Interviewer: What part of the target does the binder cover?

Designer: Mostly a helical face. Greasy side chains run through it, including the target's L5, I6, L88, L95, M100 and W104, with F4 on a neighbouring loop. Around them sit polar residues such as N92 and T96, and charged ones: lysines K85, K99 and K106, and acids E74 and E84. A binder therefore has to fill greasy ground and satisfy charge at the same time.

Interviewer: The target is S23 ribosomal protein from an unclassified member of the Bacillota, and the binder is a helical minibinder of 87 residues. Here are the two chains.
Target sequence: MNEFLIVKNMKQFIMSLDNIIINYPRKEHVIKDRLFNDSLDILYLIYEANYSKNKRNIQVKILSKISMLDFYLERSLKNKYISEKECLKKSNQLLTITKMVHGWIKSDKSKL
Starting binder: ESIEEIFEEIIEKVIEAYKEELKENGGTSIEFFKYVSETVYEQLADIFDSAGSEDEEFELLSELDDILFEAMEEVFDLEDDEEEEER

Here is the predicted structure of the unmutated complex.
């Protein structure tokens, strides 16, 4: 069954987070919680927007939360909790999702 | 020519155009990646605008992302000192 590609990409991002947050020190529980819970929140918001007639405010919130994830990844790289290649992979996934959300906003606007 | 070949050609050209400039100016690999990705997407905008559906546009974006990451992985390996790494 074909899945909405924004959902598919977001699920892949979340699942790959499991592999890297294991390596974070326990004292960094705040950044671990933010990375994981905000990622789940984004997936929830994607589903909510997909079921909604008026999606724009939800789609903007998704973009805002993606921007915060990008910051958390940058901080994680600077503190050396993740490698440069891992950070590149995650940043690439978020950038792709961002471009898809912008395309989603554009498509929704044309329909309305 | 296939869409994959078009993506690879444009990605290679953009990477070569910015590779030396970014290294000289002290940019990070993440900054380089983001700059290349945005430039490539802009050069391919006609292809993405020509997509017949949102699903087709997303499939093209996913394919571009995969190819770009592979190219950037090679760039980072080339940017490492091969003689000192892994030994």
């Amino acid at each position: 069954m074909n899945e909405f590609l924004i959902v598919k990409n977001m699920k892949q991002f979340i699942m790959s987070l499991d592999n890297i947050i294991i390596n974070y020190p326990r004292k960094e529980h705040v950044i671990k919680d933010r990375l994981f819970n905000d990622s789940l929140d984004i997936l929830y918001l994607i589903y909510e927007a997909n079921y909604s007639k008026n999606k724009r405010n939800i789609q903007v919130k998704i973009l805002s939360k993606i921007s915060m994830l990008d910051f958390y990844l940058e901080r994680s790289l600077k503190n050396k909790y993740i490698s440069e290649k891992e950070c590149l992979k995650k940043s690439n996934q978020l950038l792709t999702i961002t471009k898809m959300v912008h395309g989603w906003i554009k498509s929704d606007k044309s329909k309305l | 020519e296939s869409i994959e070949e078009i993506f690879e050609e444009i990605i290679e050209k953009v990477i070569e155009a910015y590779k030396e400039e970014l290294k000289e100016n002290g940019g990070t690999s993440i900054e380089f990646f983001k700059y290349v990705s945005e430039t490539v997407y802009e050069q391919l905008a006609d292809i993405f605008d020509s997509a017949g559906s949102e699903d087709e546009e997303f499939e093209l974006l996913s394919e571009l992302d995969d190819i770009l990451f592979e190219a950037m992985e090679e760039v980072f390996d080339l940017e490492d000192d091969e003689e000192e790494e892994e030994r």
Are the effects we'll discuss measured?

Designer: No. Structures and outcomes alike are computed: each effect is read from how a structure prediction model judges the interface, and nothing here comes from the bench.

Interviewer: Start with E73L. Does that replacement hurt or help the binder's predicted binding to the target?

Designer: It helps, by a large predicted margin, so E73L is carried forward. Position 73 is in the binder's third helix, where the glutamate has no steady partner on the target. The leucine lies against the target's K85, probably using the greasy part of that lysine's chain. Elsewhere, the binder's K34 now pairs with the target's E74, and the binder's D65 with the target's K99. Those shifts may contribute too.

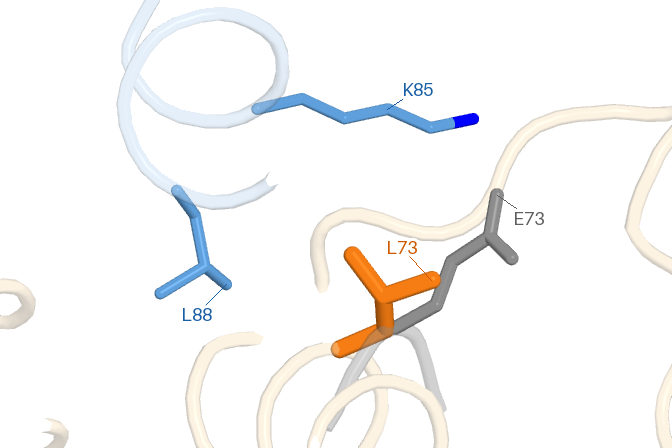
Close-up of E73L with the target's K85 and L88: old side chain gray, new one orange, target residues blue. Throughout, dashed lines are the polar contacts of just the one model drawn; a bond that most other predictions lack is treated as absent in the text.

Interviewer: Next, F58Y on top of that. Is the variant worth synthesizing if the goal is tighter predicted binding?

Designer: Probably not; it is predicted to bind worse, and F58 stays. This third-helix phenylalanine sits among the target's F4, L5, I6 and M100. The tyrosine keeps most of that company and adds hydrogen bonds to the target's backbone at M100 and W104, but it loses F4 and touches N2 instead. The likely problem is a polar hydroxyl brought into a greasy pocket, a cost the new hydrogen bonds don't seem to repay.

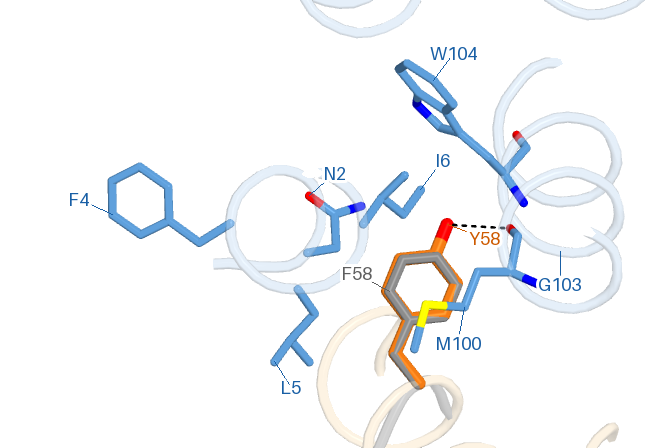
Close-up of F58Y with the target's N2, F4, L5, I6, M100, G103 and W104.

Interviewer: With L61T, is predicted binding gained or reduced?

Designer: Reduced, and heavily, according to the prediction, so L61 is kept. That leucine, also in the third helix, covers the target's K99 and M100. The threonine reaches only the target's T96. Threonine is smaller and more polar, so it probably leaves greasy surface uncovered. Several polar contacts elsewhere disappear as well, among them the salt bridge from the binder's E57 to the target's K106.

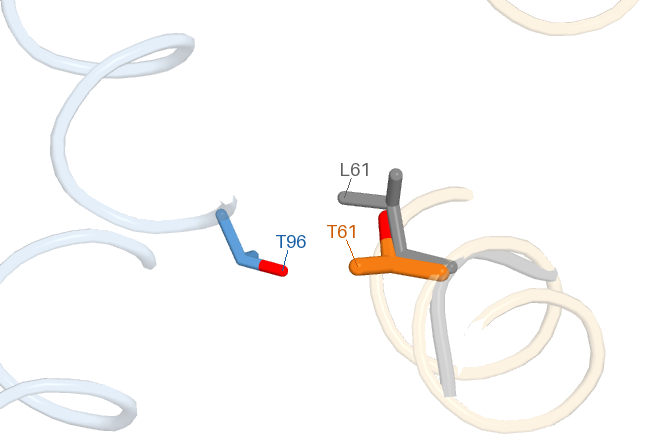
Close-up of L61T with the target's T96, the old binder laid onto the new pose.

Interviewer: Same position, L61D. True or false: this variant is predicted to outperform the best design so far.

Designer: False; it is expected to fall far short, and L61 remains. The model doesn't settle on a reliable placement for the aspartate, so there are no new contacts to read. What can be said is that a short, charged side chain is probably a poor substitute for leucine against the target's M100, and being near the positive K99 doesn't seem to rescue it.

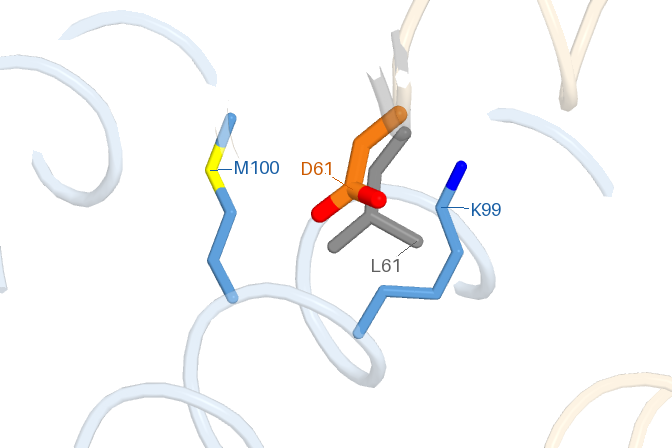
Close-up of L61D with the target's K99 and M100.

Interviewer: F33Y, then. Is it predicted to bind the target less well than the best design so far?

Designer: Yes, less well, by the model's estimate, and F33 stays. This residue is in the binder's second helix, against the target's L88, S91, N92 and L95. The tyrosine touches the same four and gains a hydrogen bond to N92. On contacts alone it looks like an improvement, so they don't explain the drop. One possibility is that the added hydroxyl is costly to bury beside the leucines.

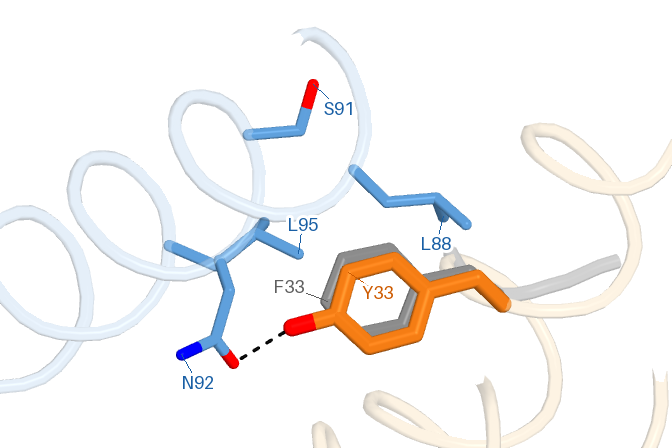
Close-up of F33Y with the target's L88, S91, N92 and L95.

Interviewer: What about E59H: does it hurt or help predicted binding?

Designer: It hurts, the model predicts, so E59 is retained. The glutamate, in the third helix, only grazes the target's L5, while the histidine rests on it more fully. Yet two contacts with the target's K99 vanish, the hydrogen bond from the binder's S37 and the salt bridge from its D65. Losing those may outweigh the better local contact, though why a change at 59 disturbs them isn't clear.

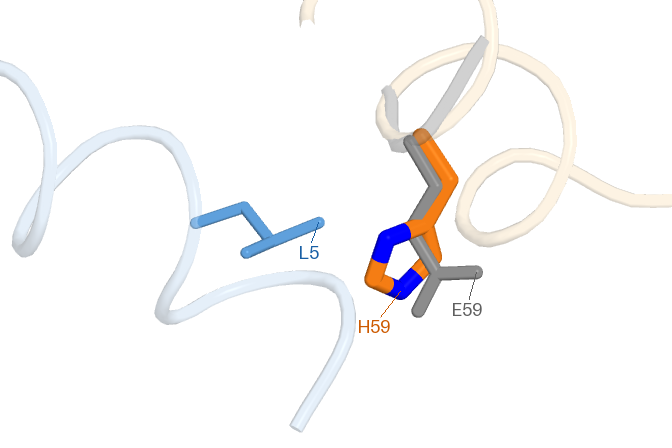
Close-up of E59H with the target's L5.

Interviewer: Back to 58, with F58D. If I want a variant predicted to bind more tightly, is that one worth synthesizing?

Designer: No, it probably binds much worse, and F58 stays in place. The aspartate still touches the target's L5 and M100 but gives up F4 and I6. A small charged group in a greasy pocket is a poor match, which likely accounts for much of the loss. The salt bridge between the binder's K34 and the target's E74 goes too.

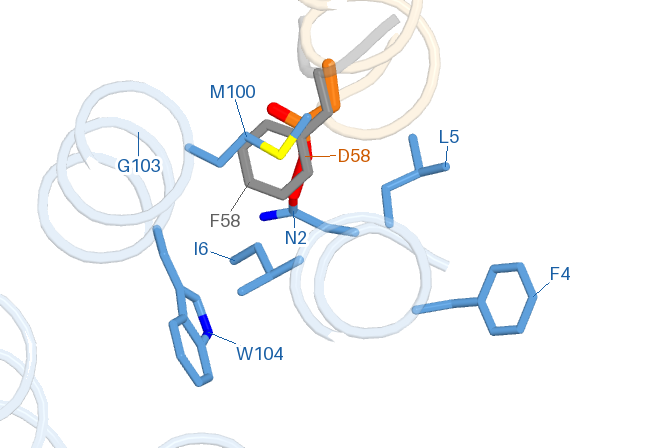
Close-up of F58D with the target's N2, F4, L5, I6, M100, G103 and W104.

Interviewer: E57G: is predicted binding gained or reduced?

Designer: Reduced, in the model's view, so E57 is kept. In the third helix, this glutamate forms a salt bridge with the target's K106. Glycine has no side chain to replace it, and no steady contact remains there. The binder's D65 also loses its packing against the target's T96. The missing charge pair is the simplest explanation, though glycine also tends to loosen a helix.

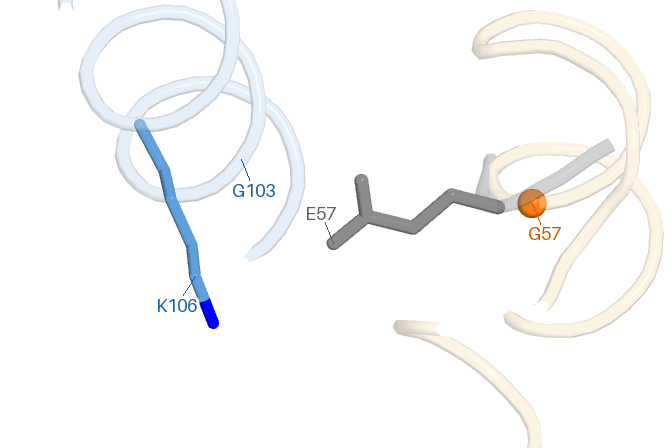
Close-up of E57G with the target's G103 and K106.

Interviewer: S37E puts an acid near a lysine. True or false: it is predicted to outperform the best design so far.

Designer: False; it is predicted to underperform, and S37 stays. The serine, in the second helix, hydrogen-bonds to the target's K99. The glutamate does form a salt bridge with K99 and also lies against L95. At the same time, the binder's E57 lets go of the target's K106. Perhaps one charge pair is simply traded for another, with a bulkier side chain to accommodate.

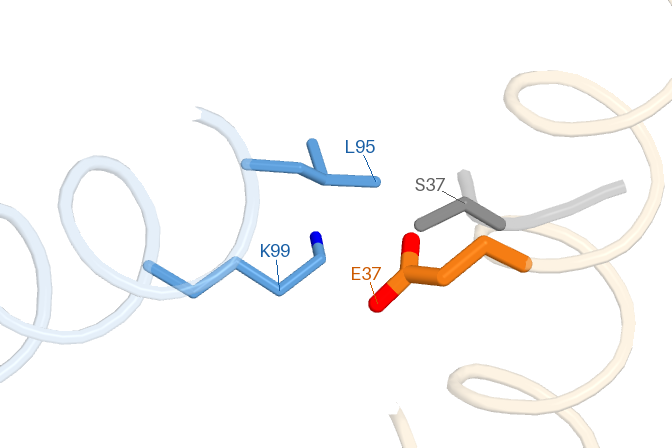
Close-up of S37E with the target's L95 and K99.

Interviewer: Is F58Q predicted to bind the target less well than the best design so far?

Designer: Yes, far less well, if the prediction holds, so F58 remains. The glutamine touches the target's N2, L5 and M100 but loses F4 and I6. It is uncharged, yet still polar and without an aromatic ring, so it probably can't fill the greasy pocket as phenylalanine does. A new contact between the binder's E54 and the target's S107 doesn't seem to make up for that.

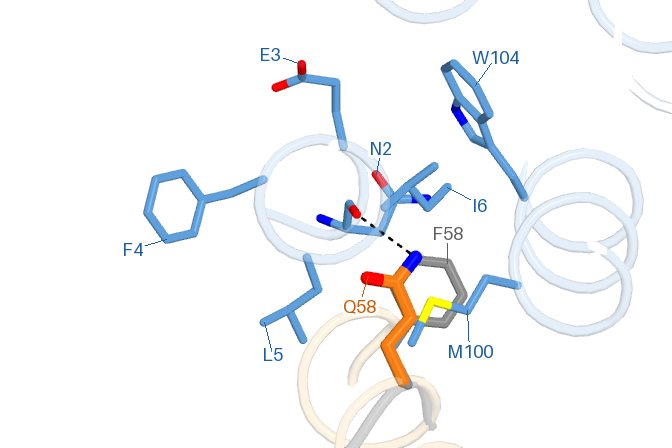
Close-up of F58Q with the target's N2, E3, F4, L5, I6, M100 and W104.

Interviewer: Now E83V, near the binder's tail. Does it hurt or help predicted binding?

Designer: Neither; predicted binding is about the same, and E83 is left as it was. The position is in a loop, and neither the glutamate nor the valine has a steady contact with the target. With nothing to lose or gain there, a flat result makes sense.

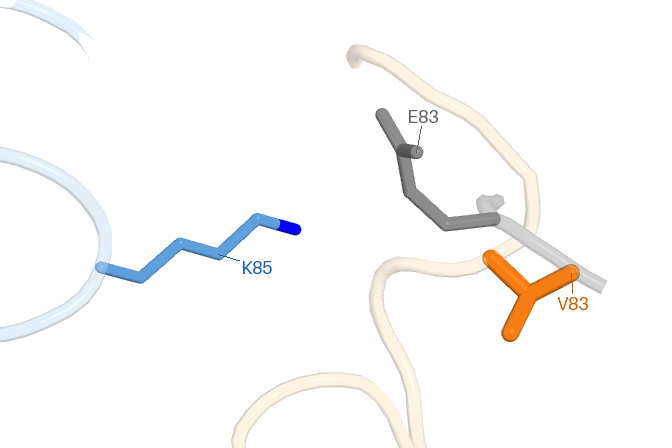
Close-up of E83V with the target's K85.

Interviewer: E59D keeps the charge. Is it worth synthesizing if predicted affinity is what I want to improve?

Designer: No, it is expected to bind much worse, and E59 stays. Both acids only skim the target's L5, so the direct contact doesn't explain so large a drop. Nearby, the binder's L61 loses its hold on the target's M100, which may matter more. New contacts from the binder's E54 and D55 to the target's M1 and N2 don't seem to compensate.

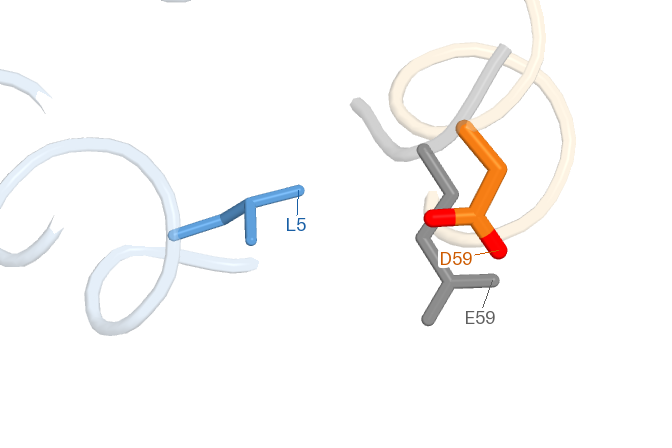
Close-up of E59D with the target's L5.

Interviewer: D65S removes a charge that pairs with K99. Is predicted binding gained or reduced?

Designer: Gained, and by a large predicted margin, so D65S joins E73L in the best design so far. In the third helix, the aspartate bonds to the target's T96 and K99, and its backbone to N92. The serine gives up K99 but keeps the rest, and its side chain now reaches N92 as well. A small, neutral, polar group may simply suit N92 and T96 better. Other contacts shift both ways: the binder's Y41 gains the target's L95, while S37 loses K99 and F69 loses N92.

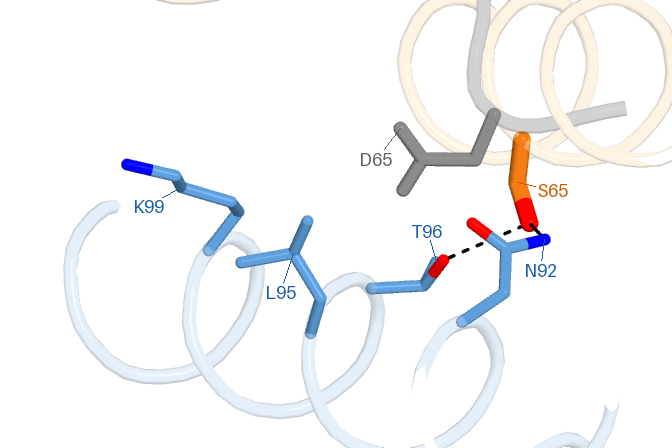
Close-up of D65S with the target's N92, L95, T96 and K99.

Interviewer: On that new background, E83F. True or false: it is predicted to outperform the best design so far.

Designer: False; the two are predicted to tie, and E83 stays. Even a large aromatic ring finds no steady contact with the target from this loop position, so its size and greasiness probably have nothing to work on.

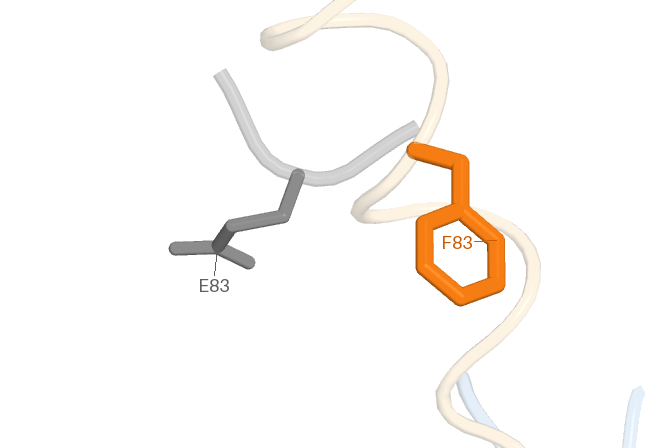
Close-up of E83F, the old binder laid onto the new pose, with no target residue close enough to be drawn.

Interviewer: K34R swaps one positive charge for another. Is it predicted to bind less well?

Designer: No, about as well, according to the model, and K34 is kept. In the second helix, the lysine forms a salt bridge with the target's E74, and the arginine forms the same one. Positive charge seems to be what counts here, and both side chains supply it.

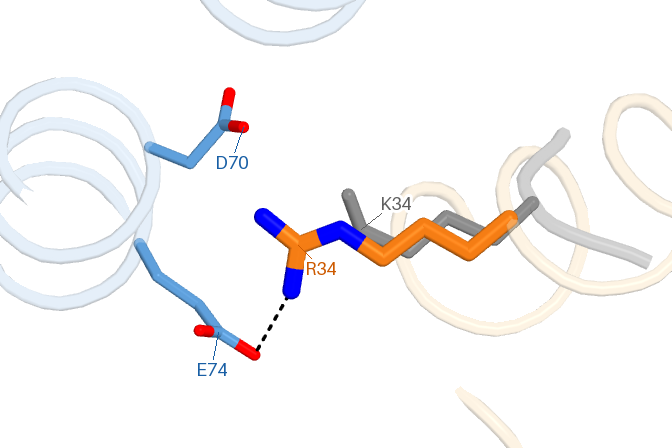
Close-up of K34R with the target's D70 and E74.

Interviewer: F58D again, this time alongside D65S. Does it hurt or help predicted binding now?

Designer: It still hurts, the model predicts, and F58 is kept. In this background the phenylalanine also reaches the target's W104, along with F4, L5, I6 and M100. The aspartate holds on to only L5 and M100. The same mismatch probably applies: a small charged group where a greasy ring had been.

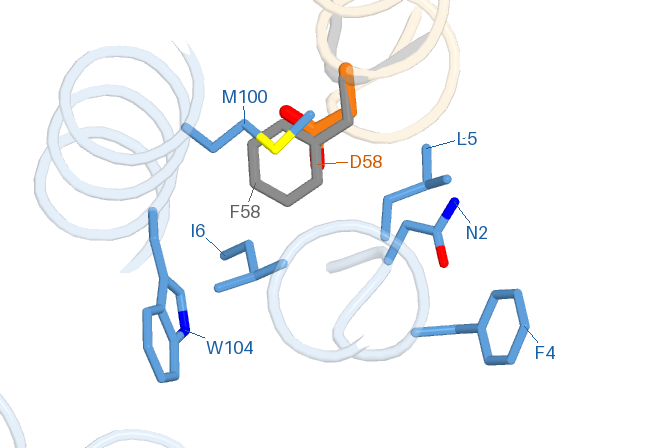
Close-up of F58D in the later background, with the target's N2, F4, L5, I6, M100 and W104.

Interviewer: So which design comes out on top?

Designer: The one carrying E73L/D65S, predicted to bind far better than the starting binder.
Final binder: ESIEEIFEEIIEKVIEAYKEELKENGGTSIEFFKYVSETVYEQLADIFDSAGSEDEEFELLSELSDILFEAMLEVFDLEDDEEEEER

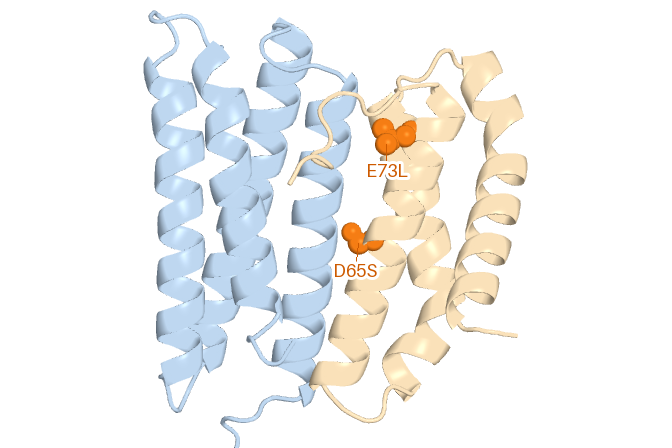
The whole final complex, target pale blue and binder pale orange, with the side chains that differ from the start as orange spheres.

Interviewer: What does this target want from a binder, then?

Designer: The predictions favor a greasy core first. Position 58 wants phenylalanine, facing the target's F4, L5, I6, M100 and W104; tyrosine, glutamine and aspartate are all predicted to do worse. Position 61 wants leucine over K99 and M100, not threonine or aspartate. Position 33 prefers phenylalanine to tyrosine beside L88 and L95, even though tyrosine gains a hydrogen bond.

Around that core, charge should be placed selectively. An acid at 57 suits the target's K106, and a positive residue at 34, lysine or arginine, suits E74. But an acid near K99 is no guaranteed gain: serine is favored over glutamate at 37 and over aspartate at 65, where it also serves N92 and T96. At 73, leucine against K85 is favored over glutamate.

Position 59 is best left as glutamate, for reasons the contacts don't make clear. Position 83 looks free to vary, so effort there is unlikely to pay. Above all, the predictions favor keeping polar or charged groups out of the pocket around 58 and 61.